The target is the ferredoxin component of the p-cumate 2,3-dioxygenase system from Pseudomonadota.

Target sequence: MLQVALEDRPPVTVYRVEDRFYVTDDTCTHGKASFAEDGELEGFSVVCTWHDGKFDIRTGAPLCAPCSVPIKTYPVSIEEGAVLIEVN

Starting nanobody, numbered sequentially along the chain: QVQLQESGGGLVQAGGSLRLSCAVSGSVSNIATTDWYRQAPGKQRELVASLSSGGSTNYADSVKGRFTITRDNAKNTVYLQMNSLKPEDTAVYYCHAKKRGRGGFRYLAQYWGQGTQVTVSS

This is the structural model for those sequences.
Amino acid sequence: MLQVALEDRPPVTVYRVEDRFYVTDDTCTHGKASFAEDGELEGFSVVCTWHDGKFDIRTGAPLCAPCSVPIKTYPVSIEEGAVLIEVN
Amino acid sequence: QVQLQESGGGLVQAGGSLRLSCAVSGSVSNIATTDWYRQAPGKQRELVASLSSGGSTNYADSVKGRFTITRDNAKNTVYLQMNSLKPEDTAVYYCHAKKRGRGGFRYLAQYWGQGTQVTVSS
Repeated sequence: MLQVALEDRPPVTVYRVEDRFYVTDDTCTHGKASFAEDGELEGFSVVCTWHDGKFDIRTGAPLCAPCSVPIKTYPVSIEEGAVLIEVN
Repeated sequence: QVQLQESGGGLVQAGGSLRLSCAVSGSVSNIATTDWYRQAPGKQRELVASLSSGGSTNYADSVKGRFTITRDNAKNTVYLQMNSLKPEDTAVYYCHAKKRGRGGFRYLAQYWGQGTQVTVSS
């Protein structure tokens, strides 16, 4: 997992699973922890280690109580070795 | 953030010309490229033309010599001049921008417009 700073916006987290890239907001909606700094990746699930919030990195869906607010995900494409993050 | 608004699409006869406009607004600093893509029904979206911040252009082979991408910096508007149009050019045309992250890293933000329909009749 890698924290990525995009200009003029909060950072995102980039995940690599089975040679595919996924992107979510970096801040957990449950506890404000950074997924890149304080999270653990388990397959397609990211766990916030502060309050054990669990989310699907593909959809942003919360996967356990007490999480109720999804995290935002961003479509990704690869171009000439660059990861393009669709932010709108 | 960057907002992109296309205009200028429409119906045109084969052999005709059309000019698309992409108005670029919002935070326009650090835009690396402004590009045109198109998507015909049942096909994948494809790059048509790309214009770098430094003025370099790149074109799909299918449009070289017929299409020209230009920029008016005073209006923050990118144009696609389409000449010698063919029925095969019928598609939704999308404006696209890539914006560099801090320090120009290999992670780029990308932005899409809503699209404008171009229909070329025979």

All structures and binding effects described here were computed rather than measured, and would need confirming by experiment.

The first round tested Gln110Leu in the nanobody's CDR3, and it ranked lower than the starting design. Gln110 had hydrogen-bonded to target Ser77, packed against Leu84 and Glu86, and paired its backbone with Ile85 and Val87. The variant could not be placed reliably on the target. Leucine has no side-chain hydrogen-bonding groups, so losing the Ser77 bond may have contributed.

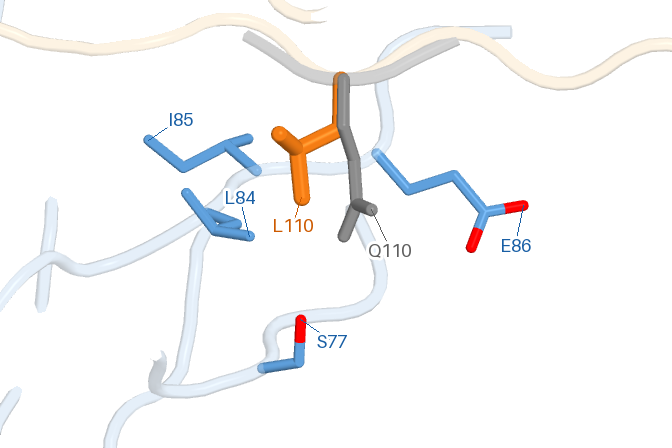
Gln110Leu overlaid on the earlier pose near target Ser77, Leu84, Ile85 and Glu86, with the old side chain gray, the new one orange and target residues blue. The close-ups each come from a single predicted structure, whose polar contacts are dashed; the discussion ignores those that don't recur across predictions.

Arg100Glu/Leu108Tyr, both in CDR3, ranked about level with the start and was not kept. Position 100 made no lasting target contact with either charge. Tyr108 preserved leucine's backbone hydrogen bonds to target Val83 and Ile85 and its packing on Leu84, while also reaching Ala82. The site evidently had room for an aromatic ring.

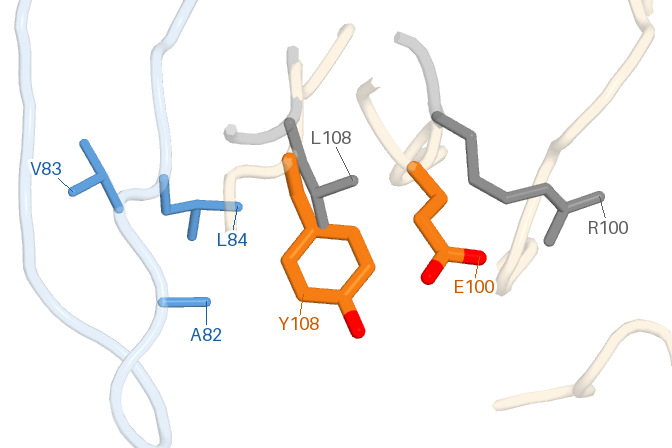
Leu108Tyr/Arg100Glu, shown with target Ala82, Val83 and Leu84.

With Tyr107Gln/Leu108Ile, the design ranked far lower. Tyr107 had rested on a hydrophobic patch formed by target Leu2, Val4, Val14 and Val83, and the variant had no dependable binding pose. Glutamine was probably a poor cover for that patch, although branching next to the backbone at 108 could also have interfered.

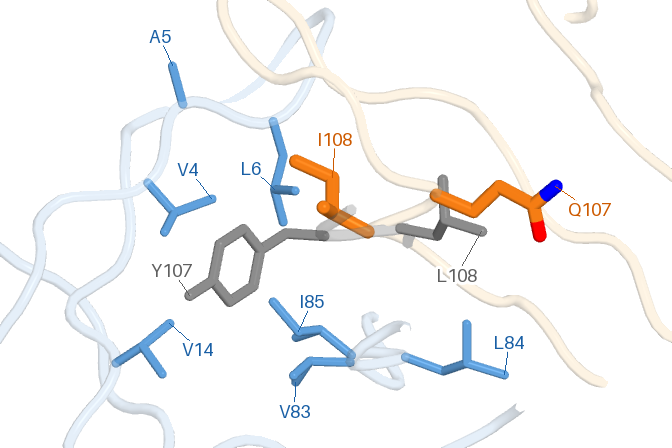
Tyr107Gln/Leu108Ile overlaid on the earlier pose, with target Val4, Val14, Val83, Leu84 and Ile85 among the residues drawn.

Arg100Glu/Ala109Leu ranked higher and became the current lead. Ala109 had touched only target Val87, whereas leucine also reached Leu6 and Ile85. Glu100 stayed out of steady contact, so fuller hydrophobic packing at 109 was the likelier cause, though neither substitution was tested alone.

The surrounding contacts shifted too. Binder Phe105 settled onto target Leu2 and Val4, while Tyr107 gave up Leu2 and Val14. Binder Ser27 gained a hydrogen bond to target Glu7, and Gln110 lost its bond to Ser77.

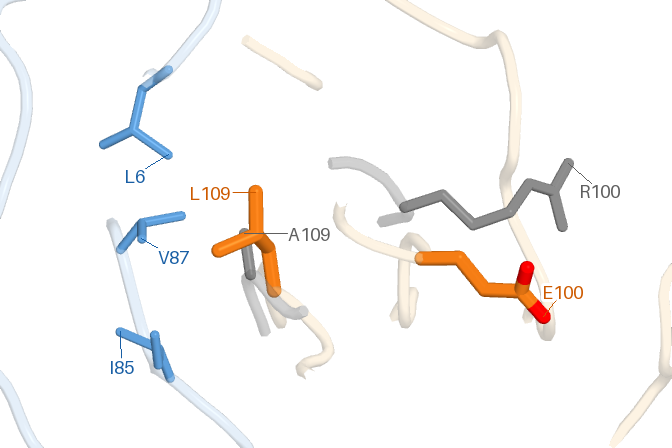
Ala109Leu/Arg100Glu, shown with target Leu6, Ile85 and Val87.

The next round, Tyr107Asp/Gln110Lys, ranked far below the current lead. Tyr107 had covered target Val4 and Val83, and Gln110 had lain against Leu84 and Glu86 with its backbone bonded to Ile85 and Val87. No convincing complex emerged. Placing charges against nonpolar side chains probably cost too much in lost hydration, but the two effects could not be separated.

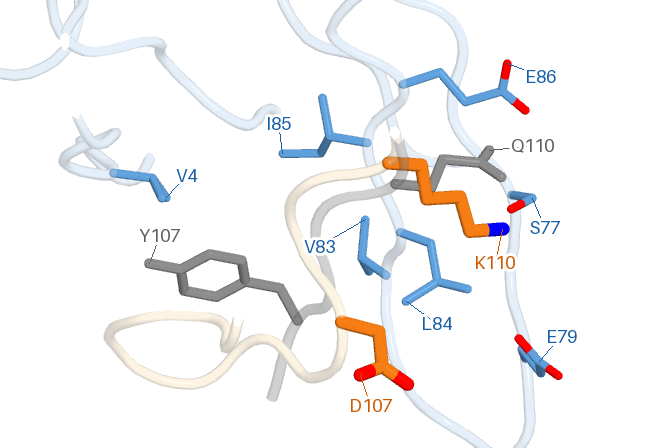
Gln110Lys/Tyr107Asp, with target Val4, Val83, Leu84, Ile85 and Glu86 among the residues drawn.

Leu108His on its own also ranked far lower. Leucine had packed against target Ala82 and Leu84 while its backbone paired with Val83 and Ile85; with histidine, the pose became uncertain. Since tyrosine had fitted here, bulk alone was an unlikely cause. The polar imidazole may have suited this surface poorly, but the contacts did not explain so large a drop.

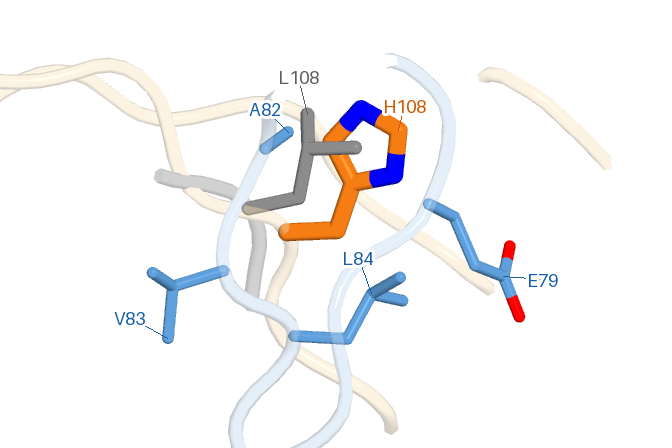
Leu108His, shown with target Glu79, Ala82, Val83 and Leu84.

Lys98His/Arg106Lys, in CDR3, lowered the ranking. His98 still touched target Leu84 but lost lysine's salt bridge to Glu79, as expected for a shorter, mostly neutral side chain. Lys106 retained the packing on target Ala82 and the backbone pairing with Val83, but lacked arginine's hydrogen bond to the Glu80 backbone. Either polar loss could have accounted for the result.

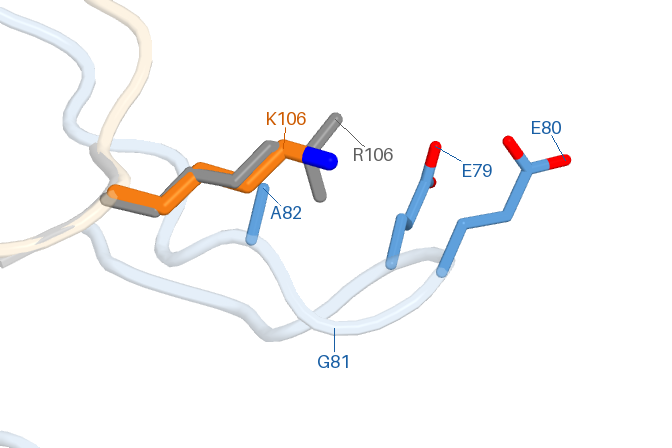
Arg106Lys, shown with target Glu79, Glu80, Gly81 and Ala82.

Ser27Tyr/Leu108Tyr ranked higher, and both substitutions entered the current lead. In CDR1, Ser27 had hydrogen-bonded to target loop residues Glu7 and Asp8; tyrosine gave up those bonds and packed against both. Tyr108 had the same partners as the leucine it replaced. Elsewhere, the backbone of binder Gln1 gained a hydrogen bond to target Asp8, and binder Lys98 moved off Leu84. Broader coverage of the loop was a plausible benefit, but Tyr108 may have shared the credit.

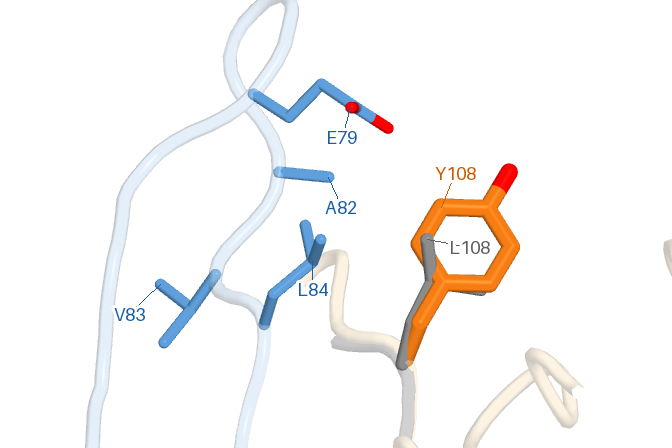
Leu108Tyr, shown with target Glu79, Ala82, Val83 and Leu84.

Tyr27Arg/Leu109Gly sent the ranking far lower. Arg27 formed a salt bridge with target Asp8 but no longer packed on Glu7. Gly109 only grazed target Leu6 and Ile85 and lost Val87, and binder Phe105 came away from Leu2, Val4 and Val14. New contacts from binder Asn30 and Lys99 to target Glu7, and from Lys98 to Leu84, did not compensate. The pattern suggested that hydrophobic anchoring mattered more than the added charge pair.

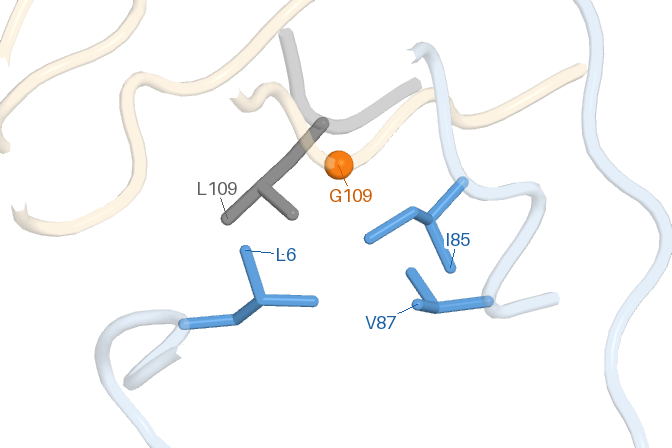
Leu109Gly, shown with target Leu6, Ile85 and Val87.

The conservative CDR3 substitution Lys99Arg ranked lower. Both residues formed a salt bridge with target Glu7, and the only contact lost was between binder Phe105 and target Val4. The larger guanidinium group may have nudged the loop, so preserving charge did not guarantee the same fit.

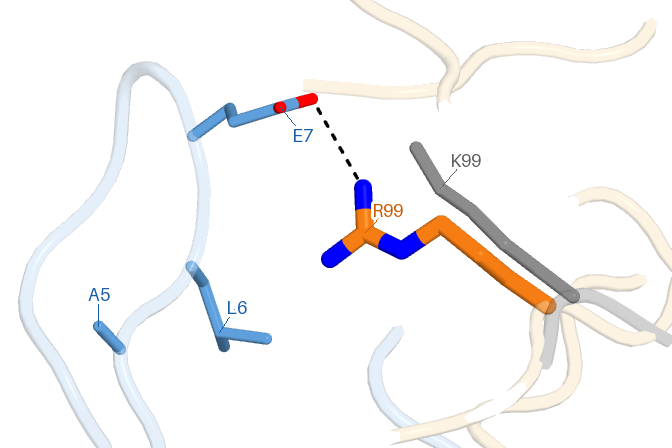
Lys99Arg, shown with target Ala5, Leu6 and Glu7.

Lys98Arg/Tyr107Ser likewise ranked beneath the current lead. Arg98 kept the salt bridge to target Glu79 and added packing on Leu84, but Ser107 scarcely reached Val4 and Val83, which tyrosine had covered. Binder Lys99 switched its salt bridge from target Glu7 to Asp8, while binder Ser29 bonded to Glu7 and Arg102 paired with the Ala5 backbone. These polar additions apparently could not make up for the missing ring.

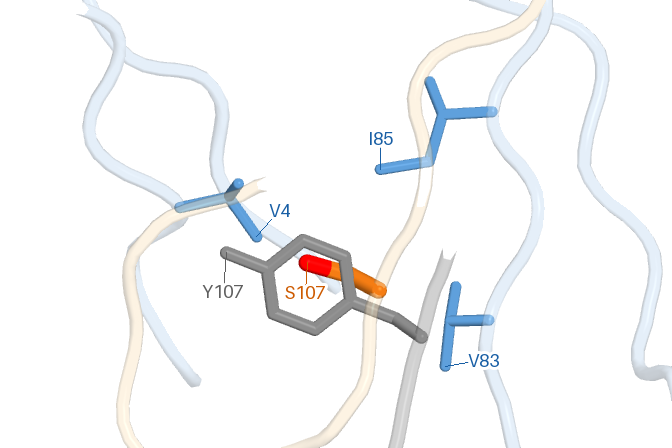
Tyr107Ser, shown with target Val4, Val83 and Ile85.

For Tyr108His/Gln110Pro, the ranking was far lower. Both original residues had packed on target Leu84 and paired their backbones with the target, Tyr108 with Val83 and Ile85, and Gln110 with Ile85 and Val87. The variant had no well-defined pose. Proline lacks the amide hydrogen used in such pairing, although His108 had already caused a large drop by itself.

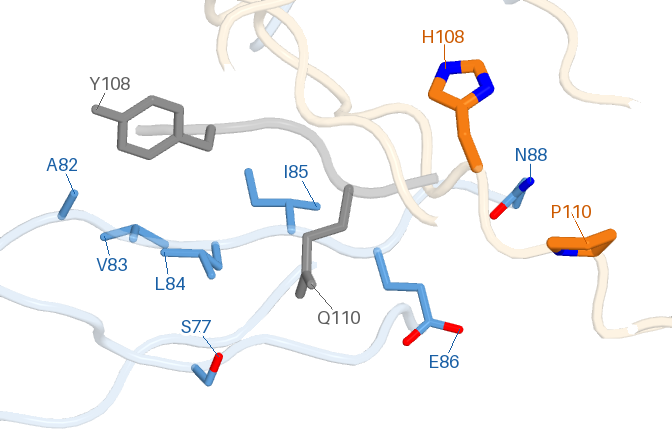
Tyr108His/Gln110Pro overlaid on the earlier pose, with target Ala82, Val83, Leu84 and Ile85 among the residues drawn.

Leu109Pro ranked far lower as a single substitution. Proline kept contact with target Leu6 but lost Ile85 and Val87, and binder Lys98 returning to Leu84 did not offset this. The compact ring probably left the hydrophobic site underfilled, and may also have strained the backbone between two strand-pairing neighbours.

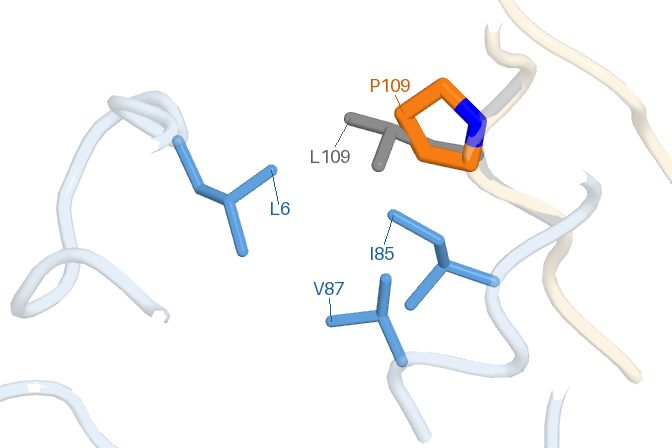
Leu109Pro, shown with target Leu6, Ile85 and Val87.

Gln110Leu, now made on the current lead, ranked higher and was carried forward. Leucine preserved the backbone bonds to target Ile85 and Val87 and the packing on Leu84 and Ile85, and added Glu86. Binder Tyr111 lost its packing on target Asn88, as did Trp112 on Glu86. Unlike in the first round, Gln110 had no Ser77 bond left to lose, and Tyr108 and Leu109 were now beside it. That changed setting may explain the reversal.

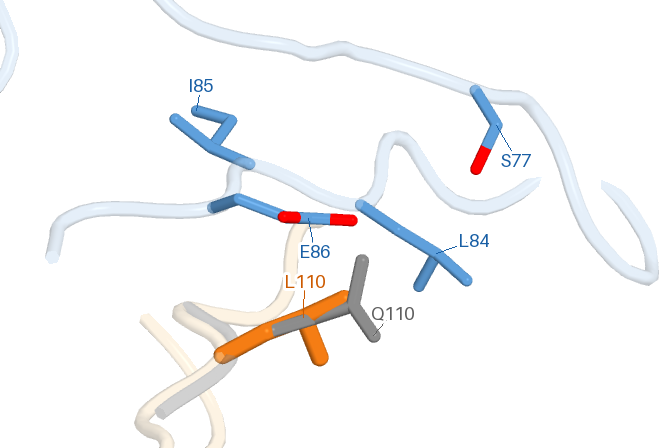
Gln110Leu, shown with target Ser77, Leu84, Ile85 and Glu86.

Tyr27Ser/Tyr108Glu moved the design lower in the ranking. Ser27 hydrogen-bonded to target Glu7 but lost tyrosine's contact with Asp8, and the bond from binder Gln1 to Asp8 disappeared. Glu108 maintained the backbone pairing and the packing on target Leu84 but no longer reached Ala82. Reduced coverage at either site could have been responsible, as could extra negative charge facing an acidic target.

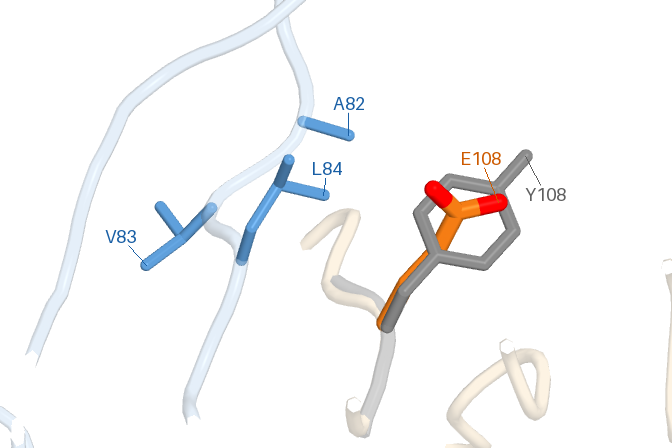
Tyr108Glu, shown with target Ala82, Val83 and Leu84.

Tyr27Glu/Tyr111Phe ranked far below the current lead. Glu27 lost the packing on target Asp8 and brought its carboxylate close to that of Glu7. In CDR3, Phe111 rested on target Val87 just as tyrosine had, and binder Gln1 gained contact with Glu7. Charge repulsion at 27 was the most likely cause, though removal of the hydroxyl at 111 was not tested separately.

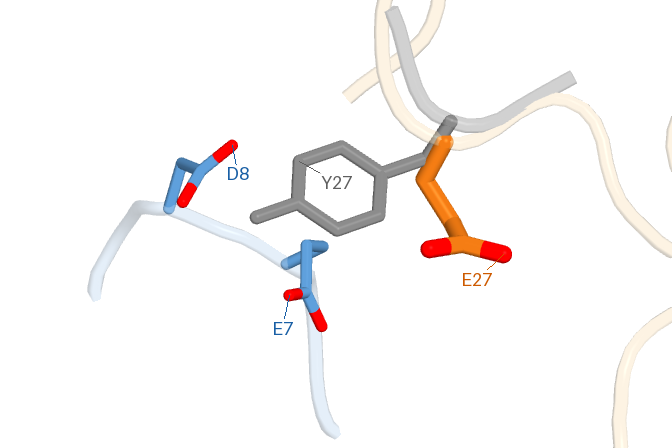
Tyr27Glu, shown with target Glu7 and Asp8.

The best design overall carried Ser27Tyr/Arg100Glu/Leu108Tyr/Ala109Leu/Gln110Leu. It ranked far higher than the start, and its interface was predicted with confidence.

Final sequence: QVQLQESGGGLVQAGGSLRLSCAVSGYVSNIATTDWYRQAPGKQRELVASLSSGGSTNYADSVKGRFTITRDNAKNTVYLQMNSLKPEDTAVYYCHAKKEGRGGFRYYLLYWGQGTQVTVSS

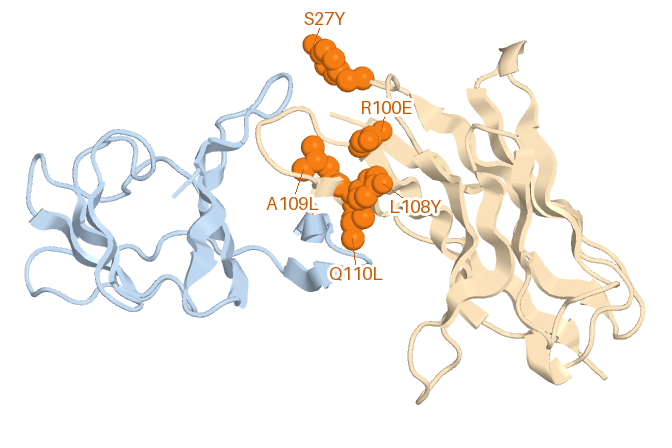
The final complex, with the target pale blue, the binder pale orange and side chains that differ from the start as orange spheres.

Taken together, the predictions favored a CDR3 that lay along the target's strand, with the backbones of binder residues 106, 108 and 110 bonded to target Val83, Ile85 and Val87. Large hydrophobic side chains flanked that pairing. Binder Phe105 and Tyr107 covered the patch around target Val4 and Val83, and Leu109 filled the site formed by Leu6, Ile85 and Val87. Tyrosine or leucine suited 108, over target Ala82 and Leu84. Leucine was preferred at 110, but only in the later background.

Around this core, the favored design kept binder Lys98 paired with target Glu79, Lys99 with Glu7, and Arg106 with the Glu80 backbone, while Tyr27 lay against Glu7 and Asp8. Position 100 showed no clear preference.

The predictions argued against small or polar replacements for Tyr107, histidine at 108, glycine or proline at 109, arginine at 99, and probably proline at 110 and acidic residues at 27 or 108. Several of these were seen only in paired substitutions. Added salt bridges and hydrogen bonds did not rescue predicted binding where the hydrophobic core had been thinned.